The target is a DUF4440 domain-containing protein from Bacteroidota.

Target sequence: MTKTIFICLYFICILCSCNTTPDPAQIDKWKQEIVNAEHAFAKLVSEEGIHKGFTTFAADDAVLMRNNQFIAGKSAIDTLYNGTNATNLQWAPDFVDVSASGDLGYTYGSFTVTSVDSTGNTIENRGVFHTVWQRQADGTWKYVWD

Starting antibody Fv, each chain numbered sequentially: VH: EVQLVQSGAEVKKPGASVKVSCKASGYTFFLRILYWVRQAPGQGLEWIGEILPGDGKANFNEKFKSRATLTVDTSTSTAYLELSSLRSEDTAVYYCARYFPSGYWGQGTLVTVSS VL: DIQMTQSPSSLSASVGDRVTITCKASQNISLLLAWFQQKPGKAPKGLIRSAAILESGVPSRFSGSGSGTDFTLTISSLQPEDFATYYCQQQRKTPFTFGQGTKVEIK

Modelled complex:
């Protein structure tokens, strides 16, 4: 009798695990959270600069790829951007997707960097970004790759 | 070819509400912030607020915060501005807009508030 | 809120004139300033973004300069189609406030 009850509970747990597909509403919610994080990141950079924005939204083990080099860890990112303050960086996402478990998502889109050169001329550079976002234990999103 | 197409002109009495629509096309609607701006006759431009369509979060100029509501319908790619407790000074052309990287504006919706 | 002050409120000019419009922000907005042209009955049209970057299709007689708090729109040789009202807008911090506008009229 006890072994039969245990086997039934085991089958129920197995079936629940095998049949869990993400609720489309939950997937849409995670996508919206990532897009909101991306816009909040862009807004903080616009309002308080690249240093503040990139350190605030970095996960502890985040990696930047800059000039074919890896800048690994939030501490290294903080050091990289310390004293940076004359660059005007703006962006918005064109795409978002998220994993079935909601632990990772990614965005891509376009950015512009505007600055004043040594002769006083305003220069604009354009590019594309690809950011990987990780959901933190507290439910917030931080970038792990950029 | 991003397009923002707005609803037609409206005439309202003081104390009523108005709801202006803005239908977007040519981009993924929920990914981009939409802005609302108005212009009273013979006056300058006034920023009302913004909405990120995906999460429905709105941010307002404090002047409008108590009377303005921004909503979206993602299934039709349409944003809405609702302004309540209308006064004669709310008579204006209302615009929706998207700014980054380049600006796109709706054609405007005239709202007239008169007794 | 960041206040934007344009000068002058209006001006009269002739075709071929050099026109200068200034815009001052109450606090630092870096390069986050746009200029718009508006003709009667029309929506505003973007001219310049990021203080000095011409929007696509805008004639090279338009130029923008400045950073921080002081900005200038210049029309090097005014044309008949340039008689309009011009607005600056700061895009650094919401609410994204506009200047009060500068009406450019034919002399």
């Amino acid at each position: 009798m006890t072994k039969t009850i245990f086997i039934c509970l085991y089958f129920i747990c197995i079936l629940c695990s095998c049949n869990t597909t993400p609720d489309p509403a939950q997937i849409d919610k995670w996508k919206q959270e990532i897009v909101n994080a991306e816009h909040a990141f862009a807004k903080l950079v616009s309002e308080e600069g690249i240093h503040k924005g990139f350190t605030t939204f970095a996960a502890d083990d985040a990696v930047l790829m800059r000039n074919n080099q890896f800048i690994a860890g939030k501490s290294a990112i903080d050091t990289l951007y310390n004293g940076t303050n004359a660059t005007n960086l703006q962006w918005a996402p064109d795409f978002v997707d998220v994993s079935a478990s909601g632990d990772l998502g990614y965005t891509y889109g376009s950015f512009t960097v505007t600055s004043v050169d040594s002769t006083g001329n305003t220069i604009e550079n354009r590019g594309v970004f690809h950011t990987v976002w990780q959901r933190q234990a507290d439910g917030t999103w931080k970038y792990v790759w950029d | 070819e991003v397009q923002l197409v707005q609803s037609g002109a409206e005439v309202k009495k003081p104390g009523a509400s108005v709801k202006v629509s803005c239908k977007a096309s040519g981009y993924t609607f929920f990914l981009r912030i939409l802005y609302w701006v108005r212009q009273a006759p013979g006056q300058g431009l006034e920023w009302i607020g913004e909405i990120l369509p995906g999460d429905g979060k709105a941010n307002f100029n404090e002047k409008f915060k108590s009377r303005a509501t921004l909503t979206v319908d993602t299934s039709t790619s349409t944003a809405y501005l609702e302004l309540s407790s209308l006064r004669s000074e709310d008579t204006a052309v209302y615009y929706c807009a998207r700014y980054f990287p380049s600006g796109y504006w709706g054609q405007g919706t005239l709202v007239t508030v008169s007794s | 809120d960041i206040q934007m002050t344009q000068s002058p409120s209006s001006l009269s000019a002739s075709v071929g004139d050099r026109v200068t419009i200034t815009c001052k922000a109450s606090q630092n907005i870096s390069l986050l300033l746009a200029w718009f042209q508006q003709k009667p009955g029309k929506a505003p049209k973007g001219l310049i973004r990021s203080a000095a970057i011409l929007e696509s299709g805008v004639p090279s007689r338009f130029s923008g300069s400045g950073s921080g708090t002081d900005f200038t729109l210049t029309i090097s040789s005014l044309q008949p189609e340039d008689f309009a009202t011009y607005y600056c807008q700061q895009q650094r911090k919401t609410p994204f406030t506009f200047g009060q506008g500068t009406k450019v009229e034919i002399k």

All structures and outcomes here are computed predictions, unverified by measurement.

Round 1 tries light S30N/F96Y. S30 grazes target N88, and F96 has no steady partner. Does this improve or worsen binding?

Prediction: It improves it, and this becomes the working design. N30 stays peripheral, while Y96 hydrogen-bonds to target K43, making the added hydroxyl the likelier contributor.

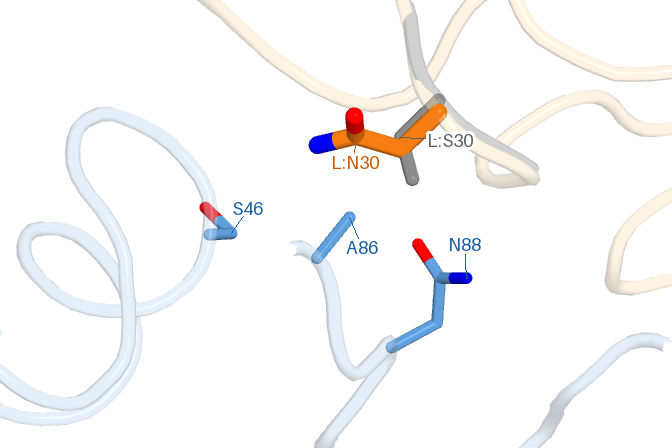
Light S30N, with the old side chain gray, the new one orange, and target S46, A86 and N88 blue. The close-ups each come from a single predicted structure, whose polar contacts are dashed; a bond that most other predictions lack is treated as absent in the text.

Round 2 tries heavy G54Y/light L31N. G54's backbone hydrogen-bonds to target Q32, and L31 lies against target N88, T114, S115 and V116. Is binding lower or higher afterward?

Prediction: Much lower. Y54 meets the target helix around Q32, and N31 hydrogen-bonds to target T114 but leaves S115 and V116. The antibody shifts, perhaps through added bulk or lost nonpolar contact.

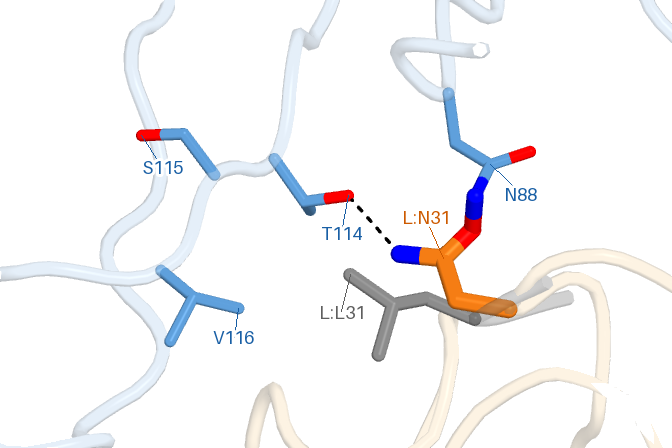
Light L31N beside target N88, T114, S115 and V116.

Suppose round 3 introduces heavy Y99D/light L32Y. Y99 has no lasting target contact, while L32 touches target S46 and Q90. What happens to binding?

Prediction: It likely improves, and both edits are kept. D99 only brushes the target. Y32 retains leucine's partners, adds target N88 and hydrogen-bonds to the backbone of target L89, plausibly anchoring CDR-L1 along that strand.

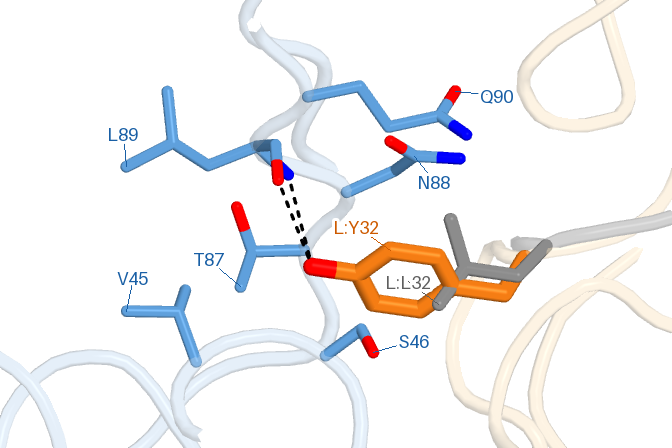
Light L32Y with target S46, N88, L89 and Q90.

Round 4 tries heavy G54L/light Y32S. G54 bonds to target Q32, and Y32 spans target S46 and N88 through Q90. Does the pair improve binding, or is it a liability?

Prediction: It's a serious liability. L54 touches target Q32 and V35, but nearby heavy-chain contacts disappear. S32 only hydrogen-bonds to target N88, and is probably too short to replace tyrosine.

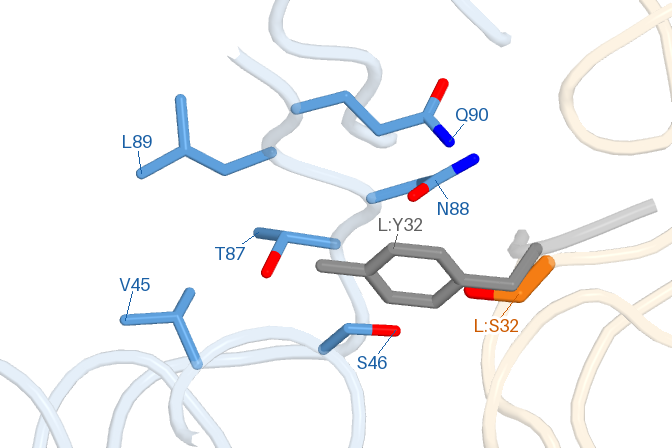
Light Y32S with target S46, N88, L89 and Q90.

Round 5 tries heavy I33H/light Q91H. I33 rests on target H39, and Q91 hydrogen-bonds to target Q90. Is this a worse binder than the working design?

Prediction: Yes, much worse. No reliable bound arrangement emerges, so contacts cannot explain the result.

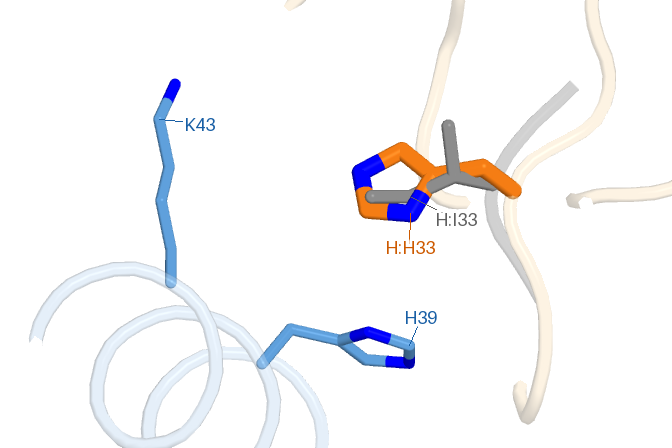
Heavy I33H with target H39 and K43.

Round 6 tries heavy D99L/light R92N. D99 skims target H39 and A92, while R92 hydrogen-bonds with target S46 and E47. Does this improve or worsen binding?

Prediction: It worsens it greatly. L99 finds no steady partner, and N92 hardly reaches target S46 and E47. Losing arginine's reach may loosen this edge of the interface.

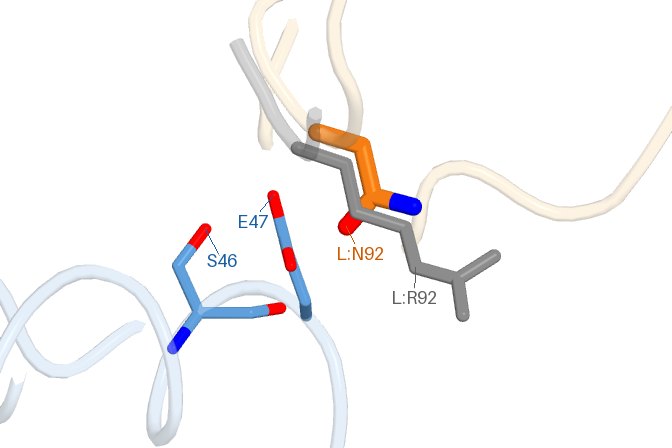
Light R92N near target S46 and E47.

Round 7 tries light Y32P/I53P. Y32 contacts target S46 and N88 through Q90, and I53 touches target T114 and E124. Is binding lower or higher afterward?

Prediction: Far lower. P53 keeps both partners, but P32 retains only target N88, and light L31 loses its backbone bond to target T87. Proline may distort CDR-L1 besides removing tyrosine's contacts.

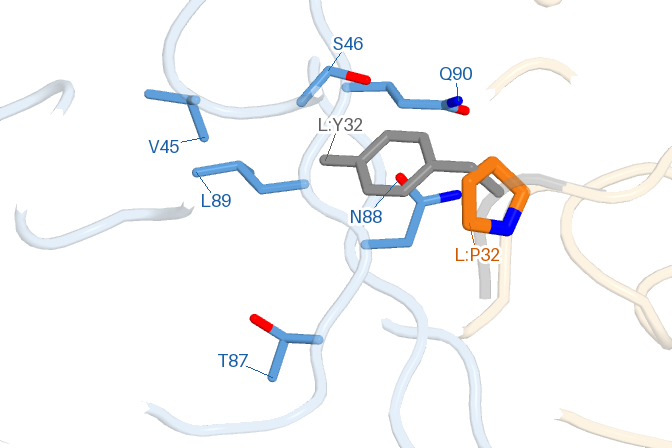
Light Y32P with target S46 and T87 through Q90.

Suppose round 8 introduces light N30Y/A52D. N30 grazes target T87, and A52 sits against target T122. What happens to binding?

Prediction: It probably weakens. Y30 reaches target A86 and D52 hydrogen-bonds to target T122, but light S50 and I53 each lose an interaction with target T114. The new contacts may not repay that disturbance.

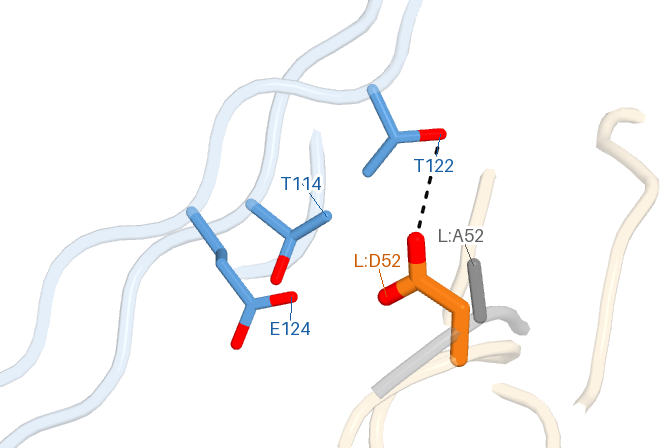
Light A52D near target T114, T122 and E124.

Round 9 tries light L31F/I53R. L31 lies across target A86 through N88 and T114 through V116, while I53 touches target T114 and E124. Does the pair help binding, or is it a liability?

Prediction: It's a liability. F31 loses target A86 and the backbone bond to T87, suggesting a poorer fit. R53 forms a salt bridge with target E124, possibly offset by repulsion from target R126.

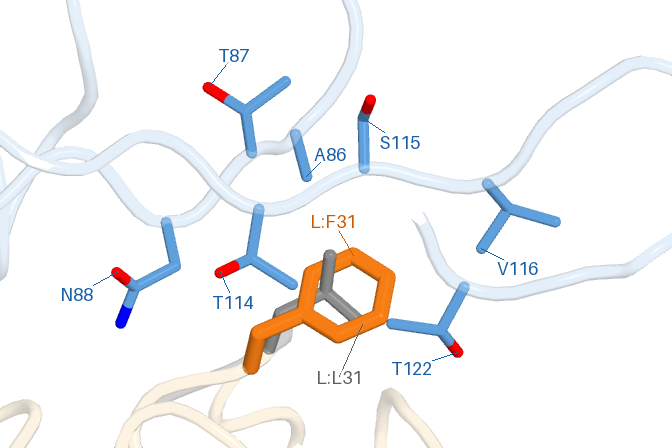
Light L31F among target A86 through N88 and T114 through V116.

Round 10 tries heavy R32K/A58T. R32 touches target A92, hydrogen-bonds to P93's backbone and forms a salt bridge with D94; A58 has no steady partner. Is this a worse binder than the working design?

Prediction: No, it binds better, and both edits are kept. K32 preserves both polar interactions, while T58 still has no steady partner. The contacts do not clearly explain the gain.

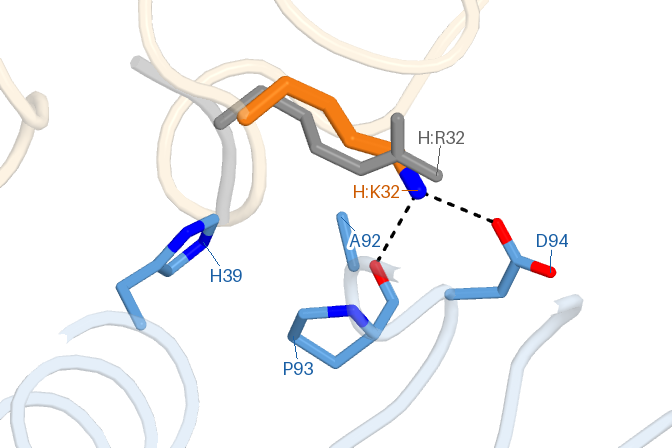
Heavy R32K beside target A92, P93 and D94.

Round 11 tries light S50A/I53F. S50 hydrogen-bonds to target N88 and T114, and I53 touches target T114, T122 and E124. Does this improve or worsen binding?

Prediction: Neither; it looks neutral, and the working design stands. A50 keeps its neighbors without the hydrogen bonds, and F53 meets target T112, E124 and R126. Light R49 trades its salt bridge for hydrogen bonds, so gains and losses may cancel.

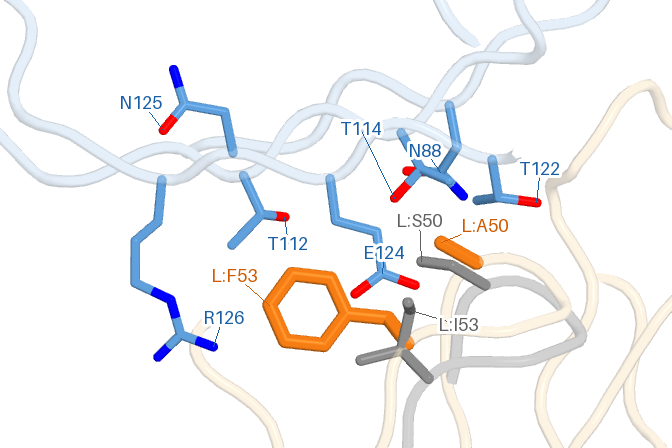
Light S50A/I53F with target N88, T112, T114, E124 and R126.

Round 12 tries heavy L52T/light L31A. L52 lies against target helix residues V35, N36 and H39, while L31 engages target T87, N88 and T114 through V116. Is binding lower or higher afterward?

Prediction: Much lower. T52 scarcely reaches the helix, and A31 retains only target T114. Shortening both leucines probably sacrifices too much buried surface.

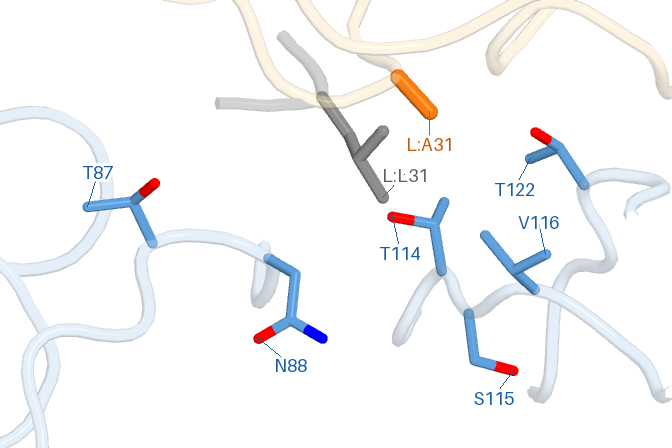
Light L31A with target T87, N88 and T114 through V116.

Suppose round 13 introduces light Y32F/S50D. Y32 hydrogen-bonds to target L89's backbone, and S50 to target N88 and T114. What happens to binding?

Prediction: It probably weakens. F32 still fits against the target but lacks the hydroxyl for that backbone bond. D50 keeps serine's hydrogen bonds and adds one to target Q90, yet brings negative charge near target E124. Either edit could be responsible.

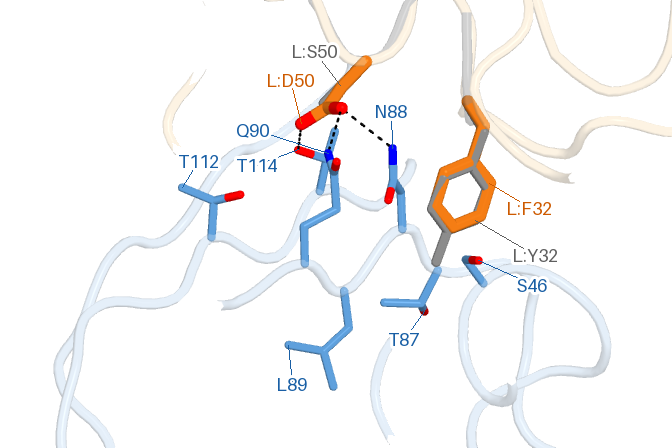
Light Y32F/S50D with target N88, L89, Q90 and T114.

Round 14 tries light L31V/Q91P. L31 engages target T87, N88 and T114 through V116, while Q91 now only brushes target S46 and Q90. Does the pair improve binding, or is it a liability?

Prediction: It's a major liability. V31 makes only glancing contact, and P91 has no steady partner. Heavy E50 and F100 lose contacts too, suggesting that the disruption spreads across the interface.

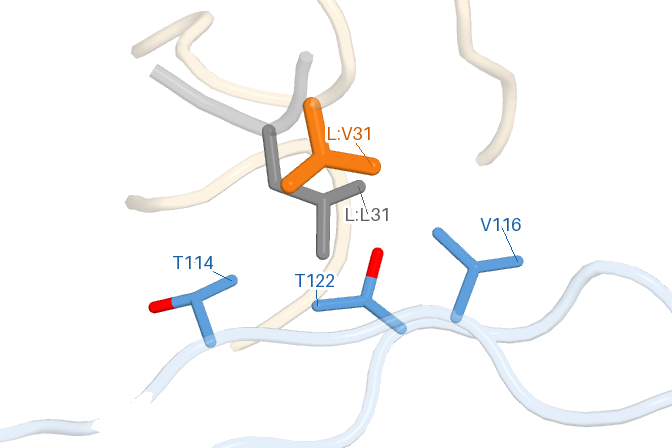
Light L31V near target T114, V116 and T122, with the old binder overlaid on the new pose.

Round 15 tries light R49S/R92S. Framework residue R49 forms a salt bridge with target E124, and R92 hydrogen-bonds with target S46 and E47. Is this a worse binder than the working design?

Prediction: Yes, far worse. Neither serine keeps a steady hold on the target, probably because both lack arginine's length and, at 49, the complementary charge is gone.

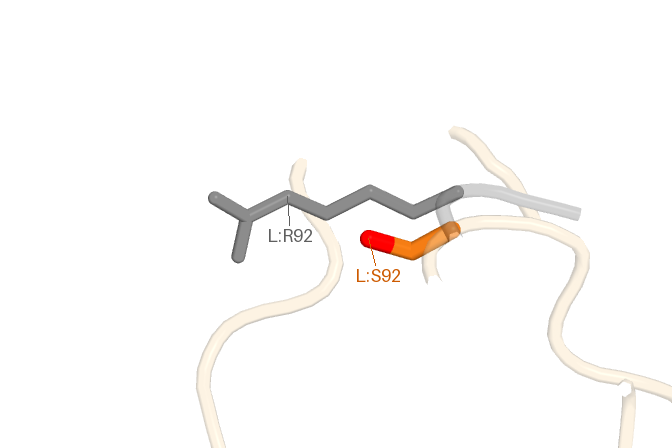
Light R92S, with the old binder overlaid on the new pose and no target residue near enough to show.

The best design comes from round 10 and carries heavy R32K/A58T/Y99D and light S30N/L32Y/F96Y. It is predicted to bind far better than the starting antibody.

Final sequence: VH: EVQLVQSGAEVKKPGASVKVSCKASGYTFFLKILYWVRQAPGQGLEWIGEILPGDGKTNFNEKFKSRATLTVDTSTSTAYLELSSLRSEDTAVYYCARDFPSGYWGQGTLVTVSS VL: DIQMTQSPSSLSASVGDRVTITCKASQNINLYLAWFQQKPGKAPKGLIRSAAILESGVPSRFSGSGSGTDFTLTISSLQPEDFATYYCQQQRKTPYTFGQGTKVEIK

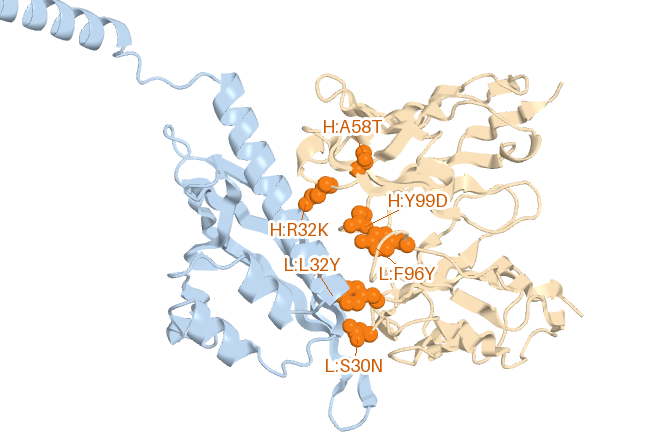
The final complex, with the target pale blue, the binder pale orange and the edited side chains as orange spheres.

On the light chain, the predictions favor leucine at 31, bridging the target strands around T87 and T114, and tyrosine at 32, with its hydroxyl reaching target L89's backbone. They also favor arginines at 49 and 92, toward target E124 and the S46–E47 region, and a hydrogen-bonding tyrosine at 96, toward target K43.

On the heavy chain, the modelled interface relies on nonpolar L31, I33 and L52 against the target helix around V35 and H39, and aromatic F100 across the target strands near W91 and F111. Positive heavy K32 meets target D94, and negative heavy E50 meets target K43. Heavy L31, E50 and F100 are never edited, so their roles rest on contacts alone.

The predictions disfavor smaller, polar or aromatic replacements at light 31, removing tyrosine from light 32, shortening heavy L52 or the two light-chain arginines, and adding bulk at heavy 54. Prolines in the contacting light-chain loops and new charges at light 50, 52 or 53, facing the target strand that carries both E124 and R126, also fare poorly. Because every round pairs two edits, each single-position preference remains an inference.